Fitting an antibody to a halobacterial ubiquitin-like protein

How does an antibody hold a surface where acids and lysines lie among polar groups, with only small nonpolar patches to rest against? It needs to pair charges, replace hydrogen bonds to water and fit those patches closely. This is the problem posed by a site on a ubiquitin-like domain-containing protein from Halobacteria. All structures and binding effects here are computed, and none is measured in a laboratory.

The target sequence is: MSADDNRITLTIVSSSGDLEDEFPVKQKIQALKTSVMGRLNIDPDESEEYQLVYDGDPLASGKTLEELDIPDGAELVLEPEPEVI

The starting antibody Fv is: VH: EVKLEESGGGLVQPGGSMKLSCATSGFNSEDYEMDWVRQSPEKGLEWVAEISSARYKYATYYAESVKGRFTISRDDSKRRVYLQMNTLRAEDTGIYYCTGHGDGDEAFAYWGQGTLVTVSA VL: DVVMTQTPLSLPVSLGNQASISCRSSQSLQTPAGISFLHWYLQKPGQSPKLLIYKASNRASGVPDRFSGSGSGTDFTLKISRVEAEDLGVYFCSQGMHANTTFGSGTKLEIK

Predicted complex (target, then binder):
Amino acid sequence: MSADDNRITLTIVSSSGDLEDEFPVKQKIQALKTSVMGRLNIDPDESEEYQLVYDGDPLASGKTLEELDIPDGAELVLEPEPEVI
Amino acid sequence: EVKLEESGGGLVQPGGSMKLSCATSGFNSEDYEMDWVRQSPEKGLEWVAEISSARYKYATYYAESVKGRFTISRDDSKRRVYLQMNTLRAEDTGIYYCTGHGDGDEAFAYWGQGTLVTVSA
Amino acid sequence: DVVMTQTPLSLPVSLGNQASISCRSSQSLQTPAGISFLHWYLQKPGQSPKLLIYKASNRASGVPDRFSGSGSGTDFTLKISRVEAEDLGVYFCSQGMHANTTFGSGTKLEIK
């Protein structure tokens, strides 16, 4: 039995569409992001060009949903990263 | 030229305090997650602490073995990262490296030369 | 924490010969998109570690093409096609998939 089997439901919204699914709370944001990008027909190899945002705050890709205290039922926004000028 | 320079190490007694400093140049360290990693013969390479960039509101993270005793901080205007170490123990002995990684991969691209911390009675 | 197991711990090699180093993780380091967050470092005598390979198979800047990484999931290999004197030192693998970052115990590459 996996110690990592706690899951929460997230809604991912983006300009390319929305999706709702369950995700492990110990999964890093980088894994979540690449998975949802593929399902939304955004090339997962471009993951460094995109960010996930919760409640206006970008989520660090190296942290987990649990470390970031993301609640069950949360809405995350998948959007391009701001360009540095 | 990329450069990370640690300083502040030395000999300290158990229970003592010490503050390490890391000066960075030659890259945009303000965009990096900055870390301390230590090395000892007994435990090898061991991650100690991380402080995120301003983008992530300078959130801090600690290995369980140092939580409550160590505090990581940074001053991006001075391009410095610090590690305040309190209540030092013999098992904290090692070479402390300042390092950092880009968001999301924890591949430590740049390392300093390290500063030795010896905790001995 | 994710345990990183390296074999062998010591690898004597003749210059010019191939070397192969194994790293195994206690949990998968691979995302659903197929990216493995396994990295390799070389620590030469008297120096700090330097990044050698990131994400299993990508050479860091300035790393000669005689270094190659392969593997996925839980099993990874670093190969050096023709060992040179400058390649001697301790090789560490690390994982960047699960909190907290963990390192293997190292493989010392030394002259036979």

Antibody residues carry HC for heavy chain or LC for light chain and are numbered sequentially along each; residues without a chain label belong to the target.

At the start, HC E50, HC R55 and HC K57 form salt bridges with target K63, E81 and D57, respectively, while HC Y56 lies across P58, L59 and A60. The light chain meets the helix bearing Q30, A31 and S35. Each mutant is compared with the parent sequence, the best design so far.

What happens with LC T to V at position 31 and H to Y at position 98? The mutant is predicted to bind better and becomes the parent sequence. In CDR-L1, threonine touches only target A31, whereas valine also reaches T34 and S35. In CDR-L3, histidine grazes K28, whereas tyrosine rests against K26 and Q27. Broader packing at either position could explain the gain.

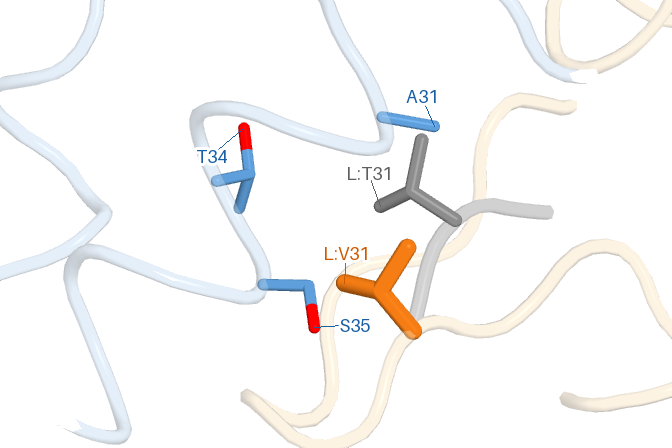
LC T to V at position 31, with the old side chain gray, the new one orange and target A31, T34 and S35 blue. Only one of the repeated predictions is pictured each time, with dashes for its possible hydrogen bonds; some don't hold up in repeat predictions, and the text doesn't count them.

How about HC K to N at position 57, with LC F to Y at position 37, Y to A at position 98 and A to N at position 99? This is predicted to impair binding greatly. No reliable pose emerges, so the new contacts are unknown. Giving up the lysine that pairs with target D57 and the ring against K26 and Q27 may contribute.

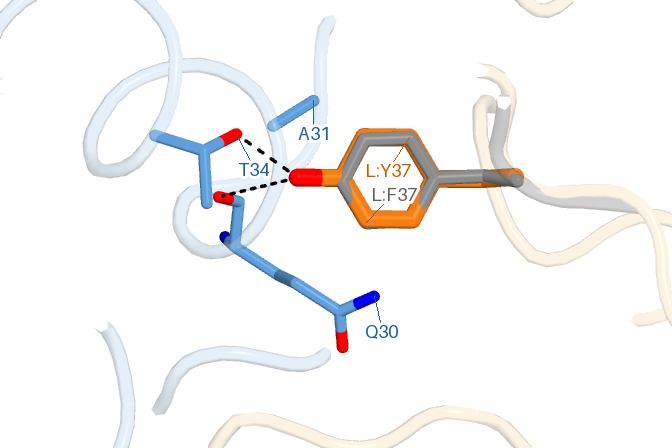
LC F to Y at position 37, beside target Q30, A31 and T34.

What follows from HC K to Q at position 57 and E to D at position 106? The pair is predicted to be neutral and is not kept. Glutamine loses the bridge to target D57. The shorter aspartate lies against Q30, giving up a bridge to K28 and a hydrogen bond to the G62 backbone. These bridges seem dispensable here, perhaps because water competes for their charges.

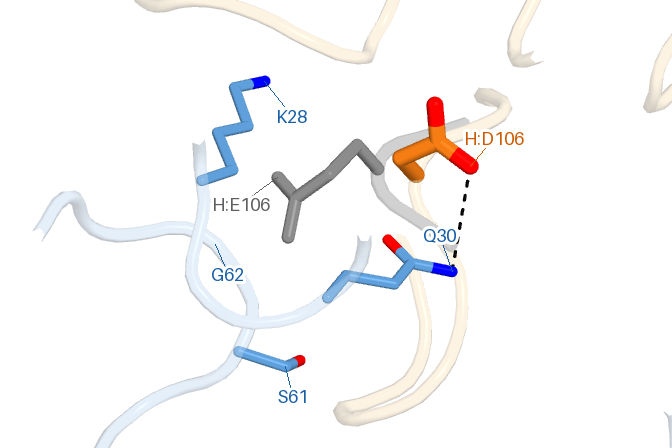
HC E to D at position 106, with target K28, Q30 and G62.

And LC A to V at position 99 with T to A at position 101? The calculation strongly disfavors them and yields no dependable pose. In the parent sequence, LC A99 bonds backbone to backbone with target K26, and LC T101 hydrogen-bonds to K28. Branched valine may crowd the loop, and alanine has no hydroxyl to offer.

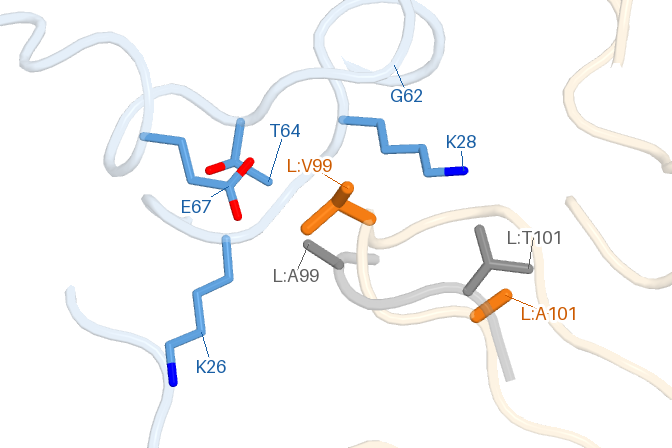
LC A to V at position 99 and T to A at position 101, near target K26 and K28.

What of HC D to Q at position 103 and D to N at position 105, with LC Y to S at position 98 and A to R at position 99? The set is predicted to be highly deleterious, and its placement is uncertain. Removing acids near target E81 and E48 should ease repulsion, but losing the tyrosine or enlarging the residue bonded to K26 may outweigh that.

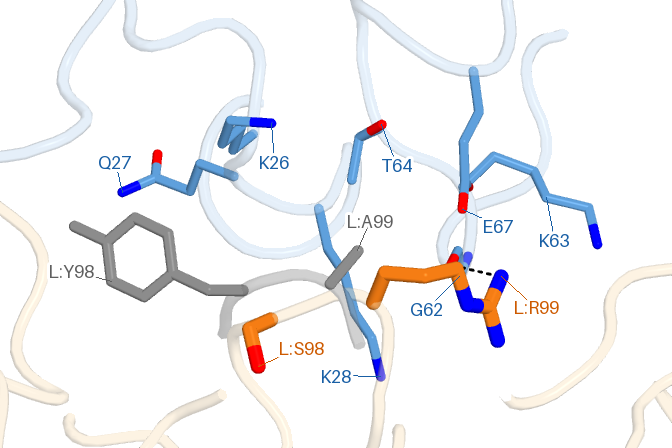
LC A to R at position 99 and Y to S at position 98, near target K26, Q27 and K28.

How do LC F to V at position 37 and A to N at position 99 fare? They are predicted to destabilize the complex severely. With no trustworthy structure, we can only infer that valine is too short to replace the ring against target Q30, A31 and T34, or that asparagine fits poorly near K26.

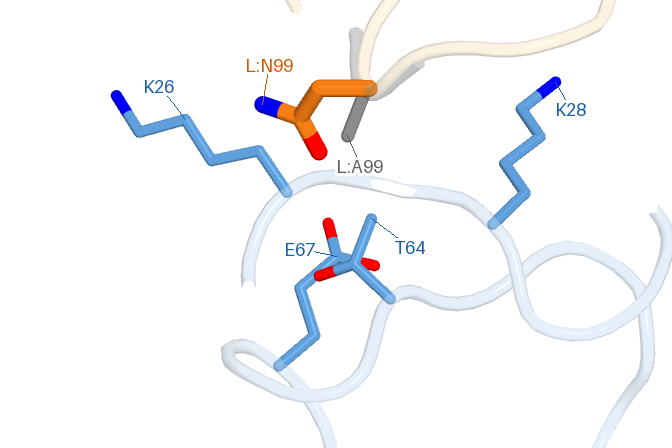
LC A to N at position 99, with target K26, K28, T64 and E67.

What if LC takes V to L at position 31, P to I at position 32, F to Y at position 37 and M to S at position 97? The mutant is predicted to bind far worse, and its pose is unresolved. All four original residues touch the target helix between Q30 and S35, so reshaping them together may spoil a close fit.

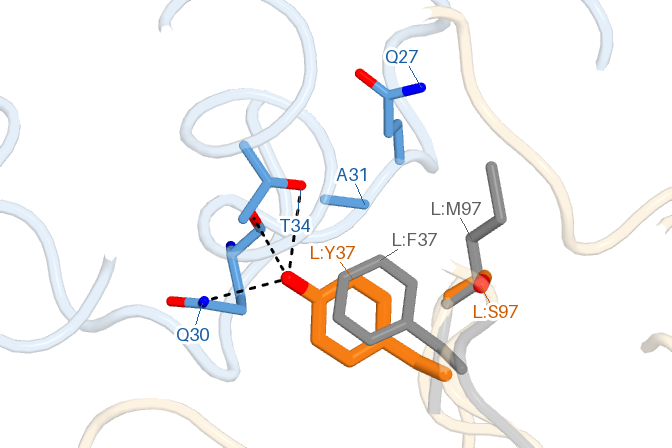
LC F to Y at position 37 and M to S at position 97, near target Q27, Q30, A31 and T34.

What comes of HC E to W at position 50 with LC M to A at position 97? This is predicted to impair binding. Tryptophan touches target A60, G62 and K63 but cannot form glutamate's salt bridge to K63. Alanine keeps the backbone bond to K28 but loses methionine's packing against Q27 and A31. Either loss could matter, as could shifts in neighboring hydrogen bonds.

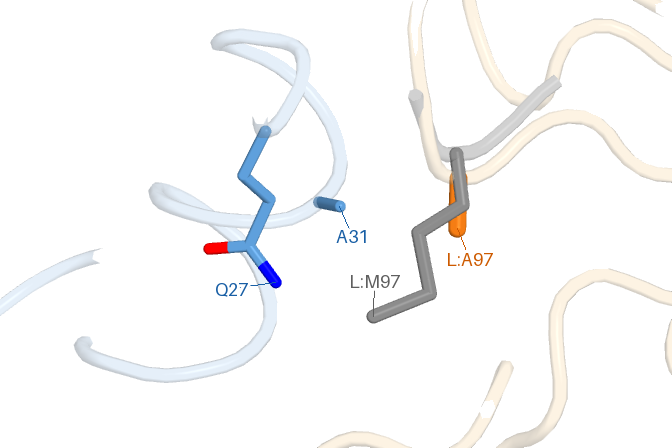
LC M to A at position 97, beside target Q27 and A31.

How about HC G to Y at position 104 with LC A to G at position 99? The pair is predicted to be beneficial and is carried forward. The tyrosine finds no lasting partner, and its position loses a backbone bond to target Q30, while HC D105 gains contacts there. LC G99 keeps the backbone bond to K26. Glycine may let that loop settle more easily, though the contacts give no clear explanation.

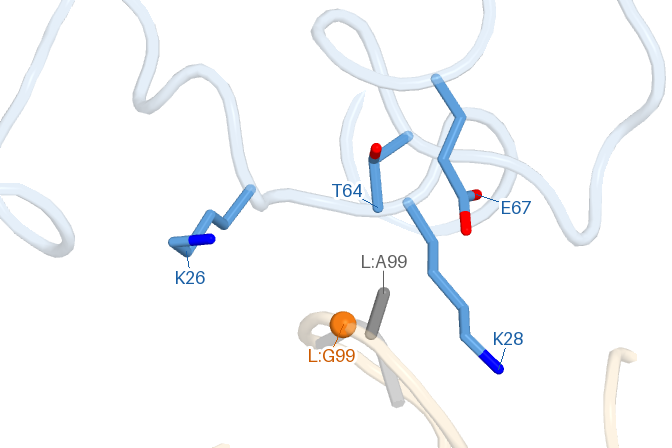
LC A to G at position 99, with target K26, K28, T64 and E67.

What would you expect from HC Y to N at position 56 and LC I to Y at position 35? They are predicted to be neutral, so the parent sequence stays. Asparagine still touches target A60 but trades packing against P58 and L59 for a bond to the P58 backbone. The new tyrosine keeps isoleucine's contacts with T34 and P44 and adds a hydrogen bond to D45. Gains and losses may cancel.

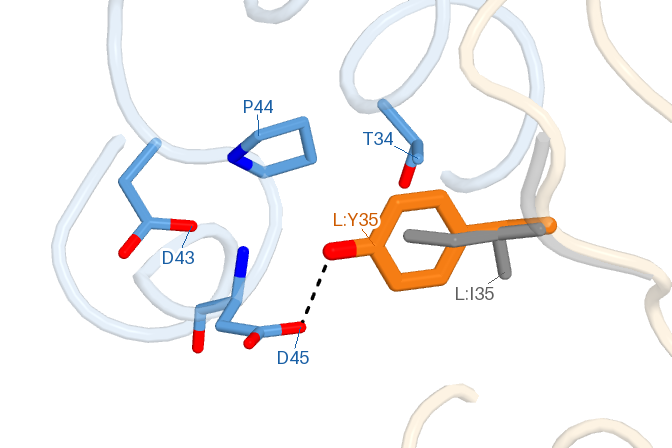
LC I to Y at position 35, near target T34, P44 and D45.

And HC E to Q at position 50, R to T at position 55 and Y to I at position 56, with LC Y to K at position 98? These are heavily disfavored by the calculation, which cannot place the antibody with confidence. The charges that pair with target K63 and E81 disappear along with two packing rings, plausibly removing too much support at once.

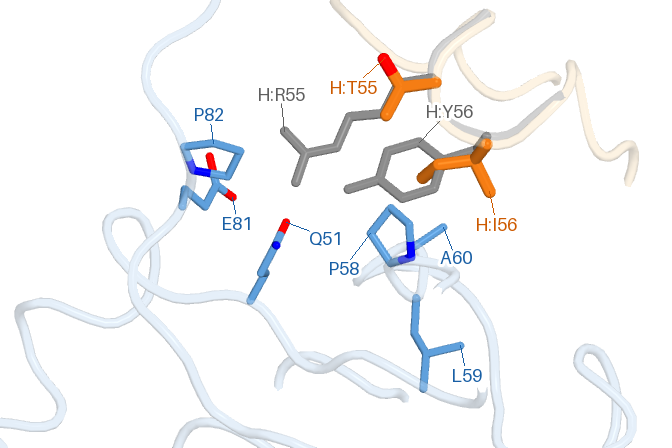
HC R to T at position 55 and Y to I at position 56, overlaid on the earlier pose near target Q51, P58 and E81.

What do HC D to S at position 103 and LC N to P at position 100 do? They are predicted to improve binding greatly, and both enter the parent sequence. Aspartate only brushes target E48, and serine only brushes S61; asparagine skims E67, and proline has no persistent contact. Nearby, HC Y104 now leans on E48. Direct contacts explain little, but less negative charge near an acidic surface or a stiffer CDR-L3 might help.

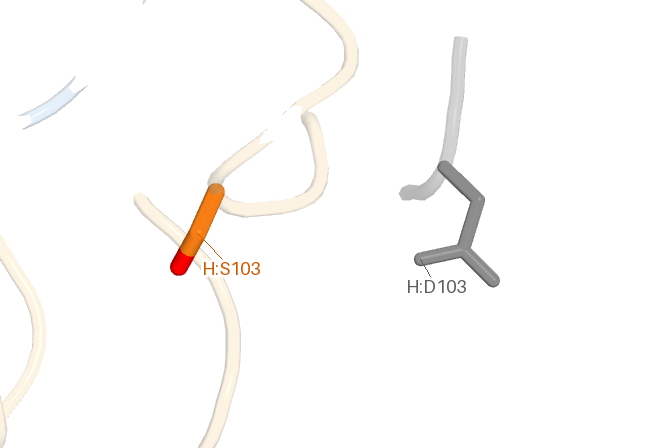
HC D to S at position 103, with the old binder overlaid on the new pose and no target residue close enough to draw.

How does LC respond to F to H at position 37 and Y to R at position 98? The mutant is predicted to bind much worse. Histidine gains a hydrogen bond to target T34 but loses contact with Q30. Arginine preserves packing against P24, K26 and Q27 but brings positive charge near R7. Lost packing, repulsion or both may be responsible.

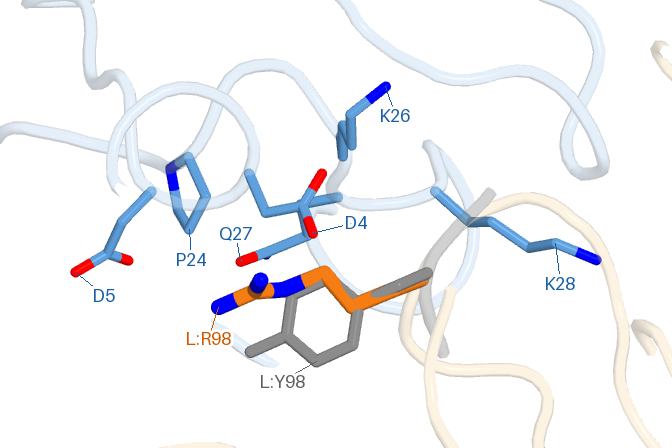
LC Y to R at position 98, with target P24, K26 and Q27.

What about LC V to S at position 31 and T to G at position 101? They are predicted to be deleterious. Serine exchanges valine's packing across target A31, T34 and S35 for a hydrogen bond to T34, while glycine loses the bond to K28. The new polar contact apparently does not cover the losses.

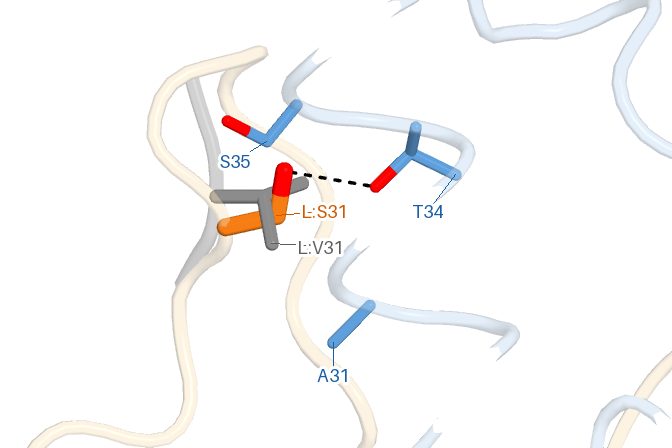
LC V to S at position 31, beside target A31, T34 and S35.

Where do HC R to G at position 55 and LC F to L at position 37 lead? They are predicted to destabilize the complex greatly. Glycine forfeits the hydrogen bond to target Q51 and the bridge to E81. Leucine retains A31 but misses Q30 and T34. New contacts elsewhere, including a bridge from LC K55 to target D45, seem insufficient.

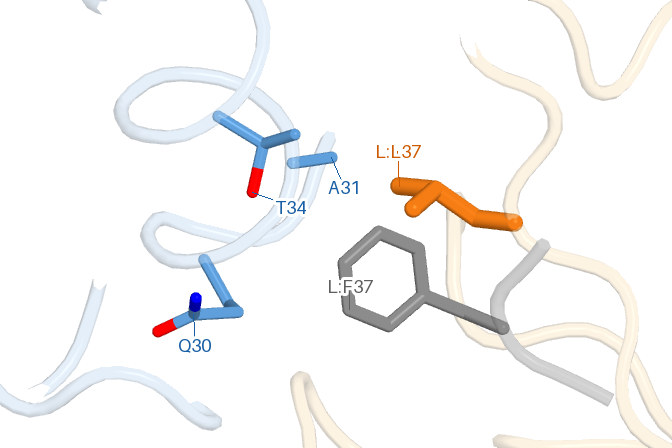
LC F to L at position 37, beside target Q30, A31 and T34.

What if HC takes A to K at position 54, R to K at position 55, Y to G at position 104 and D to P at position 105? This mutant is favored by the calculation and becomes the parent sequence. HC K55 keeps arginine's links to target Q51 and E81 and adds packing against P58. HC position 54 makes no stable contact before or after. Glycine gives up tyrosine's hold on E48 and E81 and, like the proline, merely grazes E48. Adding a lysine and removing an acid may suit this acidic target even at a distance.

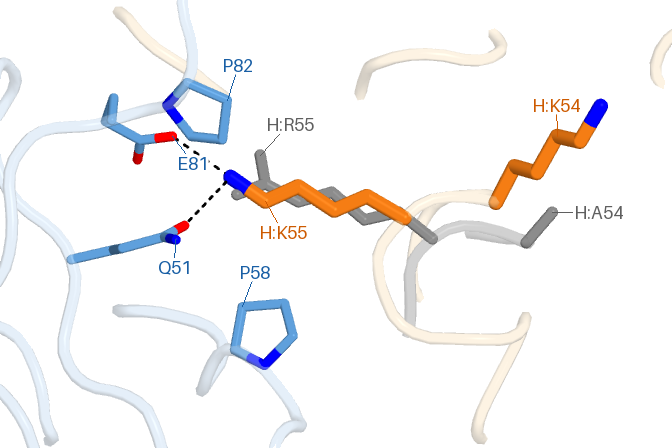
HC R to K at position 55 and A to K at position 54, with target Q51, P58 and E81.

How about HC S to T at position 103 and G to A at position 104, with LC V to M at position 31 and T to A at position 101? The set is predicted to impair binding sharply. The HC positions have little contact either way. LC M31 loses target S35 and LC A101 loses the bond to K28, making the light chain the likelier cause.

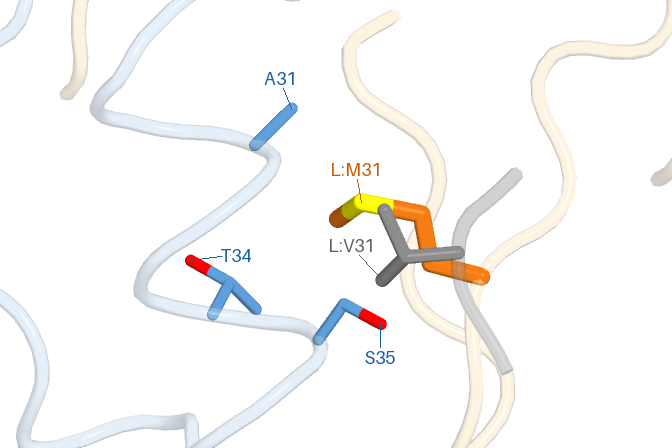
LC V to M at position 31, beside target A31, T34 and S35.

What results from HC Y to W at position 56 with LC M to S at position 97? The mutant is predicted to bind far worse. Tryptophan covers the same target residues as tyrosine, but its bulk may displace its neighbors: HC K55 loses Q51 and P58, and HC K57 loses D57. Serine keeps the backbone bond to K28 but no longer reaches A31.

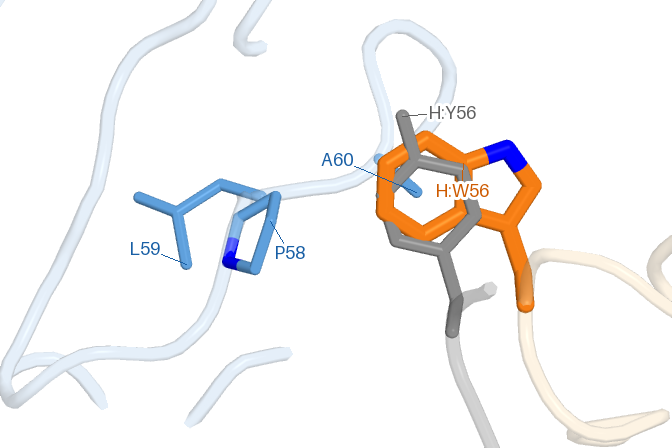
HC Y to W at position 56, against target P58, L59 and A60.

The best design overall carries HC K54, K55, S103 and P105, and LC V31, Y98, G99 and P100, with HC position 104 back to glycine. It is predicted to bind far better than the start, with a confidently modelled interface.

Its sequence is: VH: EVKLEESGGGLVQPGGSMKLSCATSGFNSEDYEMDWVRQSPEKGLEWVAEISSKKYKYATYYAESVKGRFTISRDDSKRRVYLQMNTLRAEDTGIYYCTGHGSGPEAFAYWGQGTLVTVSA VL: DVVMTQTPLSLPVSLGNQASISCRSSQSLQVPAGISFLHWYLQKPGQSPKLLIYKASNRASGVPDRFSGSGSGTDFTLKISRVEAEDLGVYFCSQGMYGPTTFGSGTKLEIK

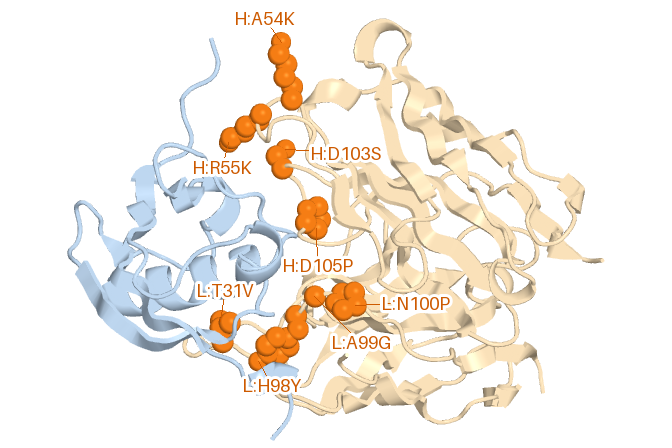
The final complex, with the target pale blue, the binder pale orange and side chains that differ from the start as orange spheres.

So what does this target want? Against its helix, the predictions favor well-fitted nonpolar side chains: LC V31, LC F37 and LC M97. Along target P24 to K28, they favor the ring of LC Y98, a tiny residue at LC position 99, backbone hydrogen bonds from CDR-L3 and the hydroxyl of LC T101. On the heavy chain, they favor HC E50 opposite K63, a positive side chain at HC position 55 reaching Q51 and E81, and fewer acids in CDR-H3. HC Y56 covers P58 to A60, though asparagine appears tolerated there, as does losing the bridge from HC K57.

The predictions disfavor mutants that replace LC F37, enlarge LC position 99, shorten LC M97, remove the LC T101 hydroxyl or strip the charge from HC position 50 or 55. Because every replacement comes with others, these are recurring patterns, and no single residue's share is established.